# Side-chain swaps in a nanobody against a helix-turn-helix protein

The target is a helix-turn-helix domain-containing protein from Alphaproteobacteria.

Target sequence: MTRSQAHAKLPGAFPKPTAQVEPFVEALGFEDALRFLDAFGGTEVYIPENPKGRGEVEKLLGREKAKMLAGQMHRIPARIPTAKAWRARAHRSKGLPVVEIARILGVTDFSVRRYLRWVTPPSDPNQPGLF

Starting nanobody, numbered sequentially like the target: QVQLQESGGGLVQAGESLRLSCAASGGTSSLRILGWFRQAPGKEREFVASILWSGSSTYAMDFVKGRFTISRDNSKNTLYLQMNSLKPEDTAVYYCAAARALFTGEPPERYDYWGQGTQVTVSS

Folding the sequences together gives this model.
């Protein structure tokens, strides 16, 4: 029960970024990358190199983070990735139940469970492990 | 080859402050995260705090939140650990570490490069 039990506990707060998520985590950090992808995933958003206080990204994350994200524009596709599998795993590592993750992502509970099959269960004492 | 060199350790009284530095040199453009670890005698090396190379985000363990601050100086390739309100249980060898992969910073096996360590001793 030793190695399996150790791997059942998440060693960090967030899952490893996929290649499509990496530029956002580098620019914003893990928490703000999740907030950004929740807000803008699947859309095309304007990311100016010199924010002037009116942009949607600047309003969500502040000027410094908006400038850092602009520095990653060469790695960011025109349509922001939805990144639902990474977002599901990130929300789960923060303790959210499957039903709430499904609501946030706009998918079924079944889809959330599929995304989570590659990650050990979170340390939520009120949430049983995934099936 | 990336090299890490810690400095700033020493003997201090409980309640006092100390700032550790870690100078990074070599191929630092490959680095994505920097971290501080510590190891007390007879204990396993434990994660203290990490910072993304970009400086955009930090992560620290609950046992040091409010007392320790990790930061980096962009112009000098230097990582800092400001340690305030030191306690005898903070006595350990402190290690600077760096990795080429992105993660939250906790697992030591994910780090590619390590410094030699600097001793911090907090007397009561």
């Amino acid at each position: 029960m030793t190695r399996s039990q150790a791997h059942a506990k998440l060693p960090g707060a967030f899952p490893k970024p996929t290649a499509q998520v990496e530029p956002f985590v580098e620019a914003l950090g893990f928490e703000d990358a999740l907030r950004f992808l929740d807000a803008f995933g699947g859309t095309e958003v304007y990311i100016p190199e010199n924010p002037k206080g009116r942009g949607e990204v600047e309003k969500l994350l502040g000027r410094e983070k908006a400038k850092m994200l602009a520095g990653q524009m060469h790695r960011i596709p025109a349509r922001i990735p939805t990144a639902k599998a990474w977002r599901a795993r990130a929300h789960r590592s923060k303790g959210l139940p499957v039903v709430e993750i499904a609501r946030i992502l706009g998918v079924t509970d079944f889809s959330v469970r599929r995304y989570l099959r590659w990650v050990t269960p979170p340390s939520d004492p009120n949430q049983p492990g995934l099936f | 080859q990336v090299q890490l060199q810690e400095s700033g350790g020493g003997l201090v009284q409980a309640g006092e402050s100390l700032r550790l530095s870690c100078a990074a040199s070599g191929g630092t453009s490959s680095l994505r995260i920097l971290g501080w670890f510590r190891q007390a005698p007879g204990k396993e090396r434990e994660f203290v705090a990490s910072i993304l190379w970009s400086g955009s985000s930090t992560y620290a363990m609950d046992f040091v939140k409010g007392r320790f601050t990790i930061s980096r100086d962009n112009s000098k390739n230097t990582l800092y650990l400001q340690m305030n309100s030191l306690k005898p249980e903070d006595t350990a060898v402190y290690y600077c570490a760096a990795a080429r992969a992105l993660f939250t910073g906790e697992p030591p096996e994910r780090y590619d490069y390590w410094g030699q360590g600097t001793q911090v001793t907090v007397s009561s």

Every structure here is a computed model, and every effect on binding is predicted from those models, not measured.

1. We begin with two nanobody swaps, leucine 102 to isoleucine and phenylalanine 103 to serine, and the predicted outcome is weaker binding. In the starting design, Leu102 of the CDR3 loop rests against the target's Pro17, Glu22, Val25 and Glu26, while Phe103 only grazes target Phe30. The mutant cannot be placed reliably, so we have no new contacts to compare. The starting sequence remains our working design.

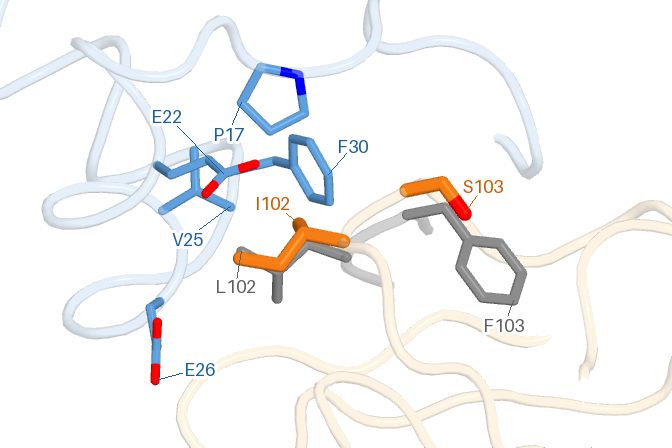
Leucine 102 to isoleucine and phenylalanine 103 to serine, with old side chains in gray, new ones in orange, and target Pro17, Glu22, Val25, Glu26 and Phe30 in blue. Throughout, dashed lines are the polar contacts of just the one model drawn; a bond that most other predictions lack is treated as absent in the text.

2. Now take arginine 32 to lysine with alanine 99 to aspartate. This mutant is predicted to bind more strongly than the working design. In CDR1, Lys32 keeps the salt bridge that arginine made to target Glu26, although it sits near the target's similarly charged Arg75. Position 99 has no lasting contact before or after. The nanobody shifts, bringing its Leu52 against target Phe30 and its Tyr59 against target Ala13. That added packing may explain the gain, but we cannot assign it to either swap. Both carry forward.

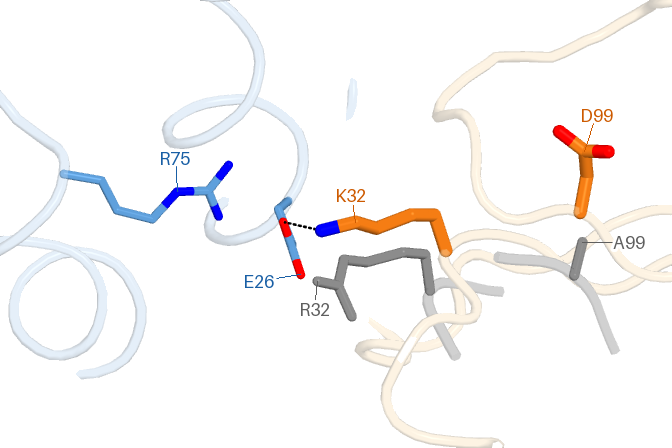
Arginine 32 to lysine and alanine 99 to aspartate, with target Glu26 and Arg75.

3. We evaluate serine 56 to leucine with leucine 102 to isoleucine, and in the model the pair helps binding. In CDR2, Ser56 touched target Leu28 and hydrogen-bonded to the backbone of Glu26 and Gly29. Leucine gives up those bonds and lies against Leu28 and Gly29, while Ile102 trades target Val25 for Phe30. The nanobody's Ser57 gains a hydrogen bond to the Phe30 backbone, as its Ser54 loses one to Glu26 and its Leu52 leaves Val25. Burying nonpolar surface may repay the lost bonds. We keep both swaps.

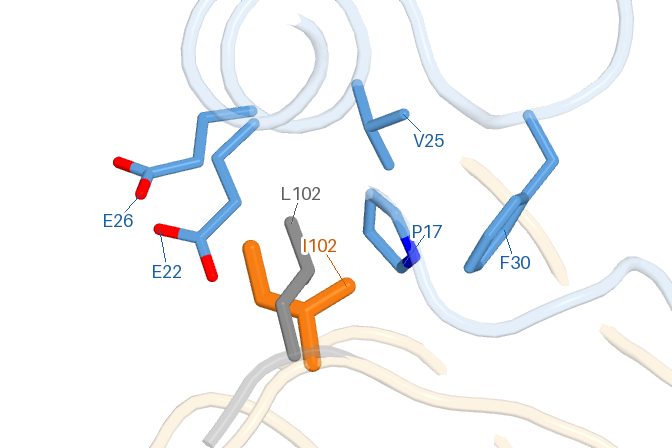
Leucine 102 to isoleucine, with target Pro17, Glu22, Val25, Glu26 and Phe30.

4. Set isoleucine 102 to leucine plus arginine 110 to serine against the working design, and the mutant is predicted to bind far more weakly. Arg110 lies near target Lys16, so removing its positive charge might seem attractive. But no dependable pose emerges. Since Leu102 has already served in earlier working designs, suspicion falls on losing Arg110, perhaps as a support for CDR3, though that is only an inference. Neither swap stays.

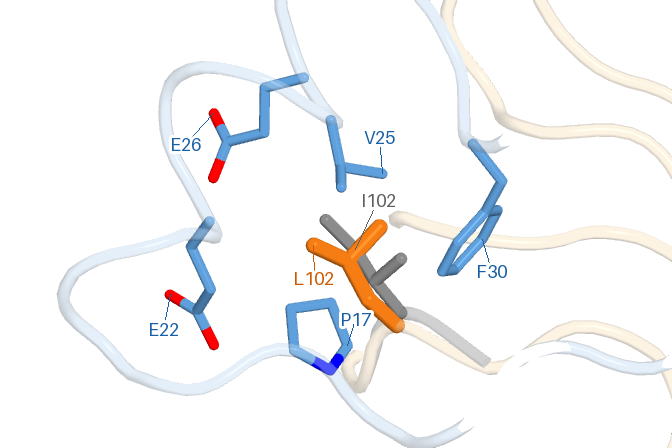
Isoleucine 102 to leucine, with target Pro17, Glu22, Val25, Glu26 and Phe30.

5. With glycine 105 to phenylalanine and glutamate 109 to leucine, predicted binding is impaired. Gly105 merely brushed the target's Leu10 and Ala13. The new ring presses on Ala13 and Phe30, and the pose moves, while position 109 has no steady partner in either form. The ring may be too bulky to fit without displacing the nanobody, so extra contact need not mean a better fit. The working design stands.

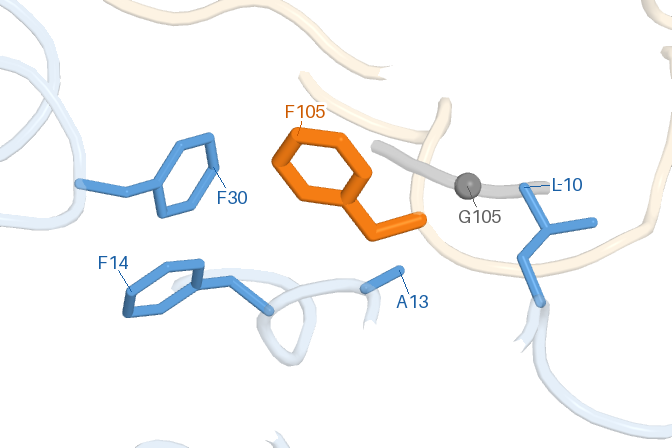
Glycine 105 to phenylalanine, with target Leu10, Ala13, Phe14 and Phe30.

6. The outcome of isoleucine 102 to leucine, threonine 104 to leucine and glycine 105 to alanine is a predicted gain in binding. Leu102 leaves target Phe30 and recovers Val25. Where Thr104 touched target Ala13 and Phe30, Leu104 offers a wholly nonpolar side chain to Phe30 alone. Alanine's methyl group turns a glancing touch into packing on target Leu10. These swaps plausibly suit a hydrophobic surface, though we cannot divide the credit. All three enter the working design.

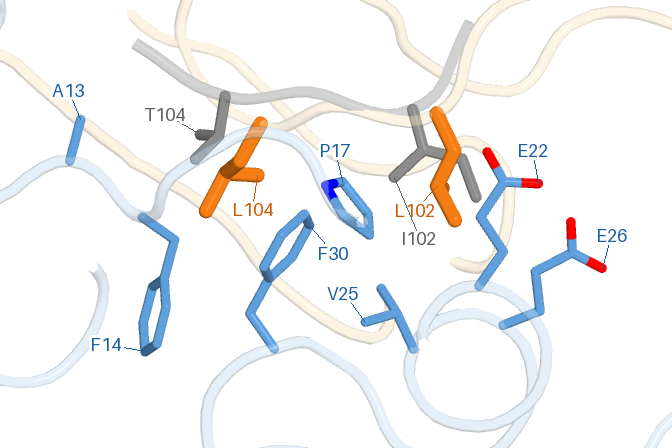
Isoleucine 102 to leucine and threonine 104 to leucine, with target residues including Ala13, Pro17, Val25 and Phe30.

7. Next is tyrosine 59 to phenylalanine with alanine 105 to glutamate, a mutant expected to bind much less strongly. Tyr59 of CDR2 lies along the target loop at Leu10, Pro11 and Ala13, and hydrogen-bonds to the Pro11 backbone. Phenylalanine, lacking the hydroxyl, loses that bond and touches only Gly12 and Ala13. Glu105 meets target Ala13 instead of Leu10, and the nanobody's framework Phe47 also lets go of Leu10. Both the missing hydroxyl and a charge on this nonpolar patch could be costly. We discard the pair.

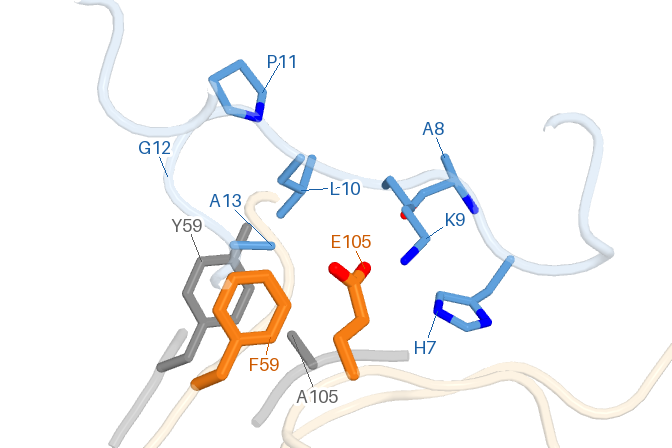
Tyrosine 59 to phenylalanine and alanine 105 to glutamate, with the target stretch from His7 to Ala13.

8. We assess serine 57 to asparagine, phenylalanine 103 to methionine and alanine 105 to proline, which together hurt predicted binding badly. In the working design, Ser57 bonds to the backbone of target Phe30, Phe103 leans on target Lys16, and Ala105 meets target Leu10. Asparagine is longer than serine and proline constrains the backbone, so either might disturb the fit. With the mutant's placement uncertain, contacts cannot tell us. None is kept.

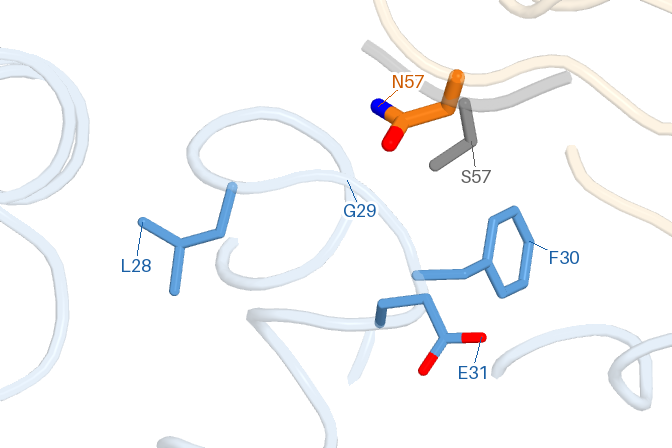
Serine 57 to asparagine, overlaid on the working design's pose, with target Leu28, Gly29, Phe30 and Glu31.

9. Compare leucine 104 to isoleucine plus proline 107 to glutamate with the working design, and the modelled binding is far weaker. Leu104 sat against target Phe30, while Pro107 hardly reached target Leu10. Isoleucine branches closer to the backbone, and replacing proline can loosen a loop, so CDR3 may change shape. There is no trustworthy pose to check that against, and we move on without them.

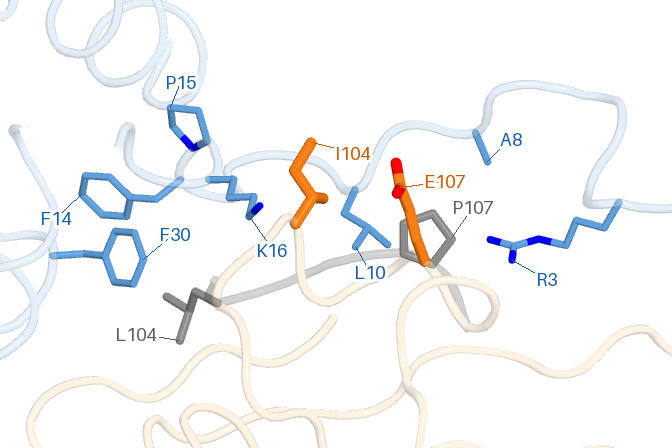
Leucine 104 to isoleucine and proline 107 to glutamate, overlaid on the working design's pose, with target residues including Leu10, Phe14 and Phe30.

10. Under leucine 56 to tyrosine and leucine 102 to isoleucine, computed binding is reduced. Tyr56 keeps target Leu28, leaves Gly29, reaches Ala27 and Lys65, and hydrogen-bonds to Glu64. Ile102 keeps leucine's partners. The nanobody's Lys32, Pro107 and Glu109 gain packing on target Glu26, His7 and Arg3 respectively, while its Phe103 loses target Lys16. With so much gained, the contacts do not readily explain the decline. We retain both leucines.

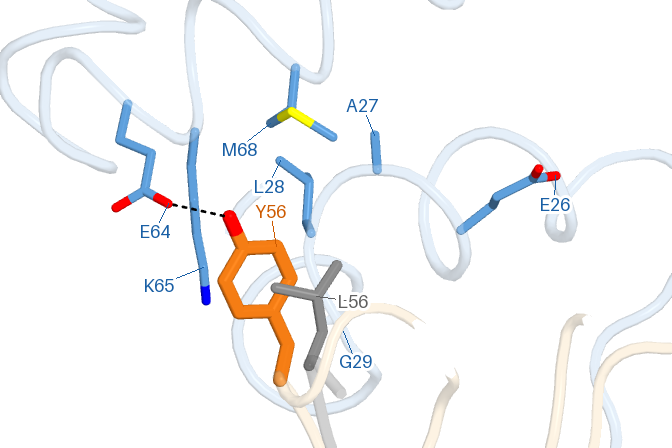
Leucine 56 to tyrosine, with target residues including Ala27, Leu28, Gly29, Glu64 and Lys65.

11. For leucine 52 to proline with alanine 101 to isoleucine, the predicted outcome is a large loss of binding. Leu52 was packed against target Phe30, whereas Ala101 had no regular contact. Proline shortens the side chain's reach and removes a backbone hydrogen-bond donor, which could distort CDR2. The model finds no convincing placement, so this remains conjecture. Both swaps are dropped.

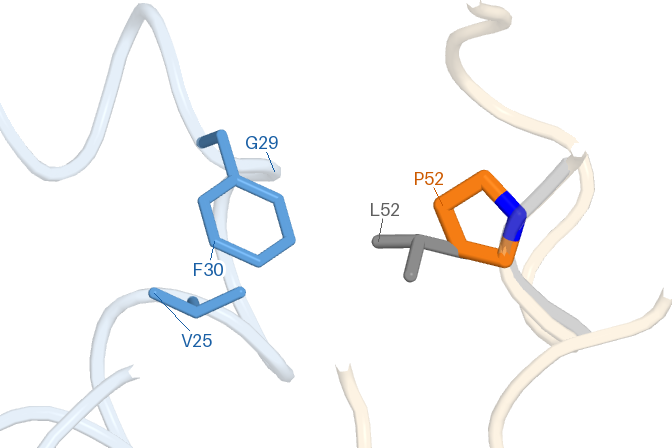
Leucine 52 to proline, overlaid on the working design's pose, with target Val25, Gly29 and Phe30.

12. Here we have leucine 56 to serine with leucine 102 to tyrosine, and the mutant is predicted to bind far less strongly. Ser56 hydrogen-bonds to the target backbone at Val25, Glu26 and Gly29, and nanobody Ser54 regains its bond to Glu26. Tyr102 also bonds to Glu26 but loses Val25. Meanwhile the nanobody's Tyr59 slips off target Leu10 and Ala13, and its Phe103 off Lys16. The new hydrogen bonds, which must compete with water, apparently fail to repay the lost packing. The working design is unchanged.

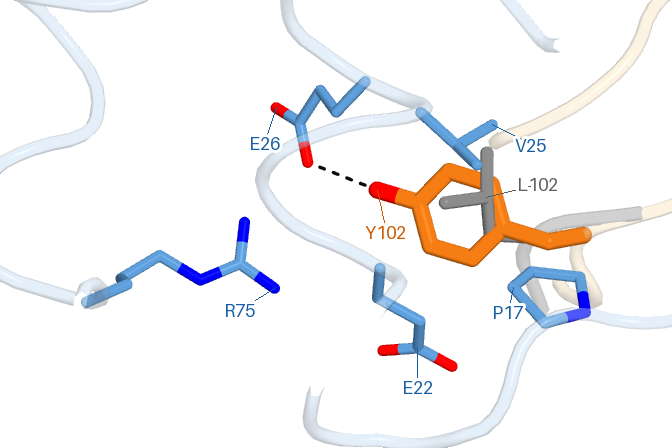
Leucine 102 to tyrosine, with target Pro17, Glu22, Val25, Glu26 and Arg75.

13. We evaluate leucine 56 to serine, alanine 101 to glycine and alanine 105 to serine, and the combination sharply hurts modelled binding. Ser56 and Ser54 again bond to the target backbone, and position 101 still has no steady partner. Ser105 only skims target Leu10 and Ala13, while the nanobody's Tyr59 loses Ala13 and its Phe103 loses Lys16. Once more, polar side chains replace nonpolar ones and packing thins, a likely source of the loss. We keep none of these.

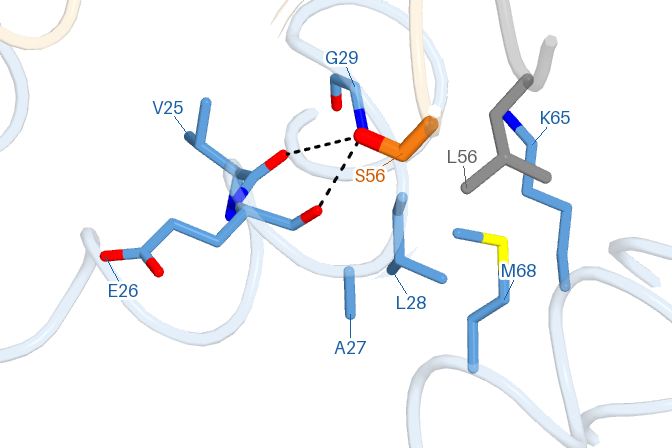
Leucine 56 to serine, with target residues including Val25, Glu26, Leu28 and Gly29.

14. Put leucine 56 to serine, tyrosine 59 to isoleucine and leucine 104 to isoleucine against the working design, and predicted binding is much weaker. Ser56 makes its backbone bonds and touches target Ala27, Leu28 and Met68, and Ile104 still meets Phe30. But Ile59 holds only target Pro11, without the hydrogen bond. Nanobody Ser57 loses its bond to Phe30, and Phe103 loses target Lys16. Gains by the nanobody's Leu52, Ser54 and Met61 evidently do not compensate. Every return to Ser56 has fared badly, though always alongside other swaps, and this mutant is set aside too.

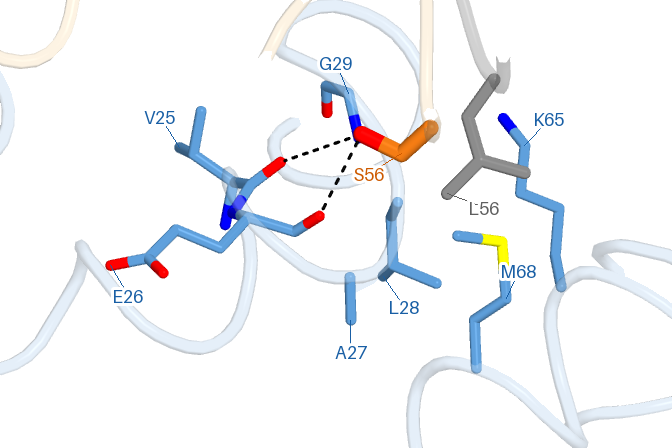
Leucine 56 to serine, with target residues including Glu26, Ala27, Leu28, Gly29 and Met68.

15. With leucine 102 to isoleucine and proline 108 to tyrosine, computed binding is severely impaired. Ile102 exchanges target Val25 for Phe30, and position 108 makes no lasting contact either way. Over in CDR2, Leu56 loses target Gly29, and Tyr59 loses packing on Leu10 and Pro11. Because Ile102 once belonged to an improved design, we might suspect that Pro108 shapes the loop and so helps seat the whole nanobody. Neither swap is adopted.

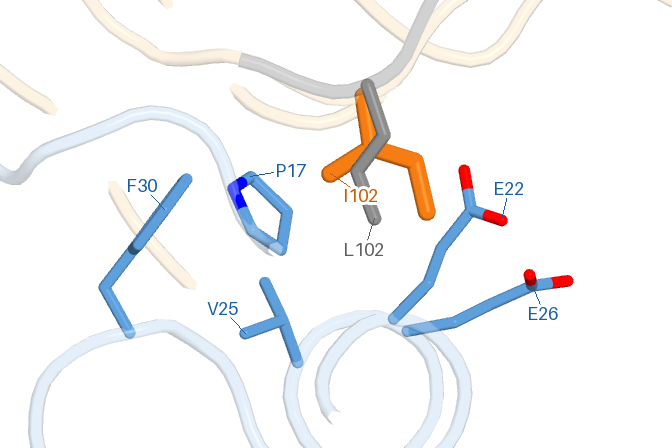
Leucine 102 to isoleucine, with target Pro17, Glu22, Val25, Glu26 and Phe30.

16. The outcome of leucine 52 to phenylalanine, serine 57 to glutamate and leucine 104 to phenylalanine is a steep predicted loss of binding. All three original residues engage target Phe30, the leucines by packing and the serine through a bond to its backbone. Larger side chains could crowd that spot, and glutamate brings negative charge near target Glu31. The pose is too uncertain to confirm either idea, and the swaps are rejected.

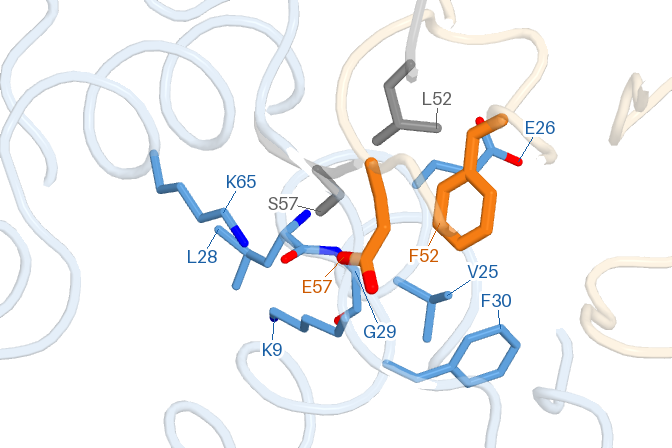
Serine 57 to glutamate and leucine 52 to phenylalanine, with target residues including Val25, Gly29 and Phe30.

17. Now consider leucine 56 to isoleucine with serine 57 to lysine. This mutant is expected to bind far more weakly than the working design. It alters both the packing on target Leu28 and Gly29 and the residue bonded to the Phe30 backbone, and no credible pose results. Asparagine, glutamate and lysine at 57 have all accompanied large losses, hinting that size matters more than charge, although none was tried alone. We keep Leu56 and Ser57.

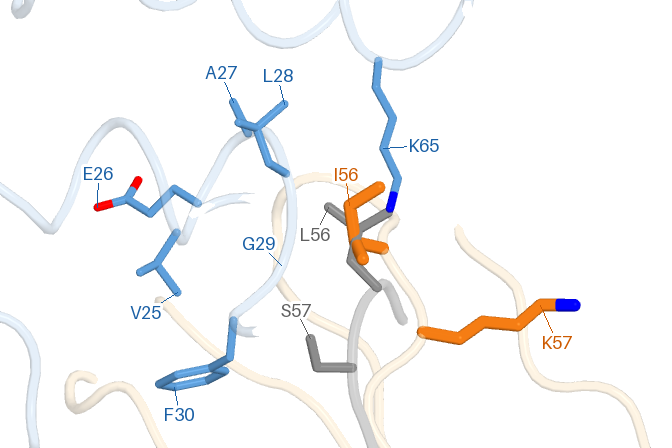
Leucine 56 to isoleucine and serine 57 to lysine, with target residues including Leu28, Gly29, Phe30 and Lys65.

The best design overall is mutant 6, which has a confidently modelled interface and is predicted to bind far better than the start. It carries arginine 32 to lysine, alanine 99 to aspartate, serine 56 to leucine, threonine 104 to leucine and glycine 105 to alanine.

Final sequence: QVQLQESGGGLVQAGESLRLSCAASGGTSSLKILGWFRQAPGKEREFVASILWSGLSTYAMDFVKGRFTISRDNSKNTLYLQMNSLKPEDTAVYYCAADRALFLAEPPERYDYWGQGTQVTVSS

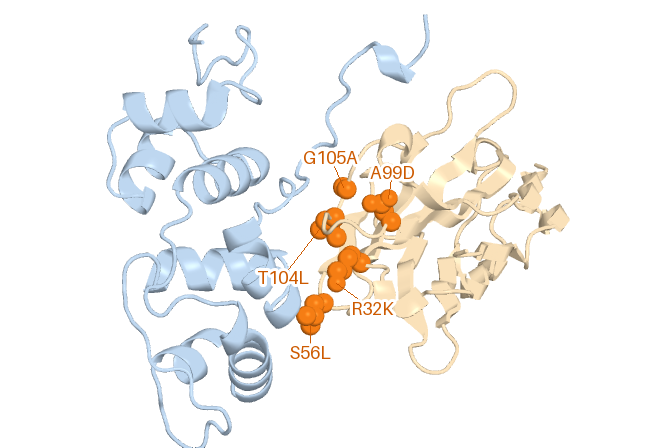
The whole final complex, with the target in pale blue, the nanobody in pale orange and side chains that differ from the start as orange spheres.

So what does this target want? The predictions favor nonpolar packing secured by a few polar contacts. Around target Phe30, they favor leucines at nanobody positions 52 and 104, with a small serine at 57 bonding to the backbone. Leu56 covers target Leu28 and Gly29. Leu102 spans target Pro17, Glu22, Val25 and Glu26, where isoleucine gives mixed results, and Lys32 supplies the positive charge for Glu26.

On the target loop from Leu10 to Ala13, the predictions favor Tyr59, with both its ring and its hydrogen bond. The nanobody's Phe47, Met61 and small, nonpolar Ala105 gather on Leu10, and its Phe103 rests on target Lys16.

They disfavor trading this packing for extra hydrogen bonds, enlarging residue 57, or putting bulk, polarity or proline at 105. They also caution against replacing Pro107, Pro108 or Arg110, despite how little these contribute directly. Since every mutant combines swaps, each of these preferences is an inference from the pattern across them.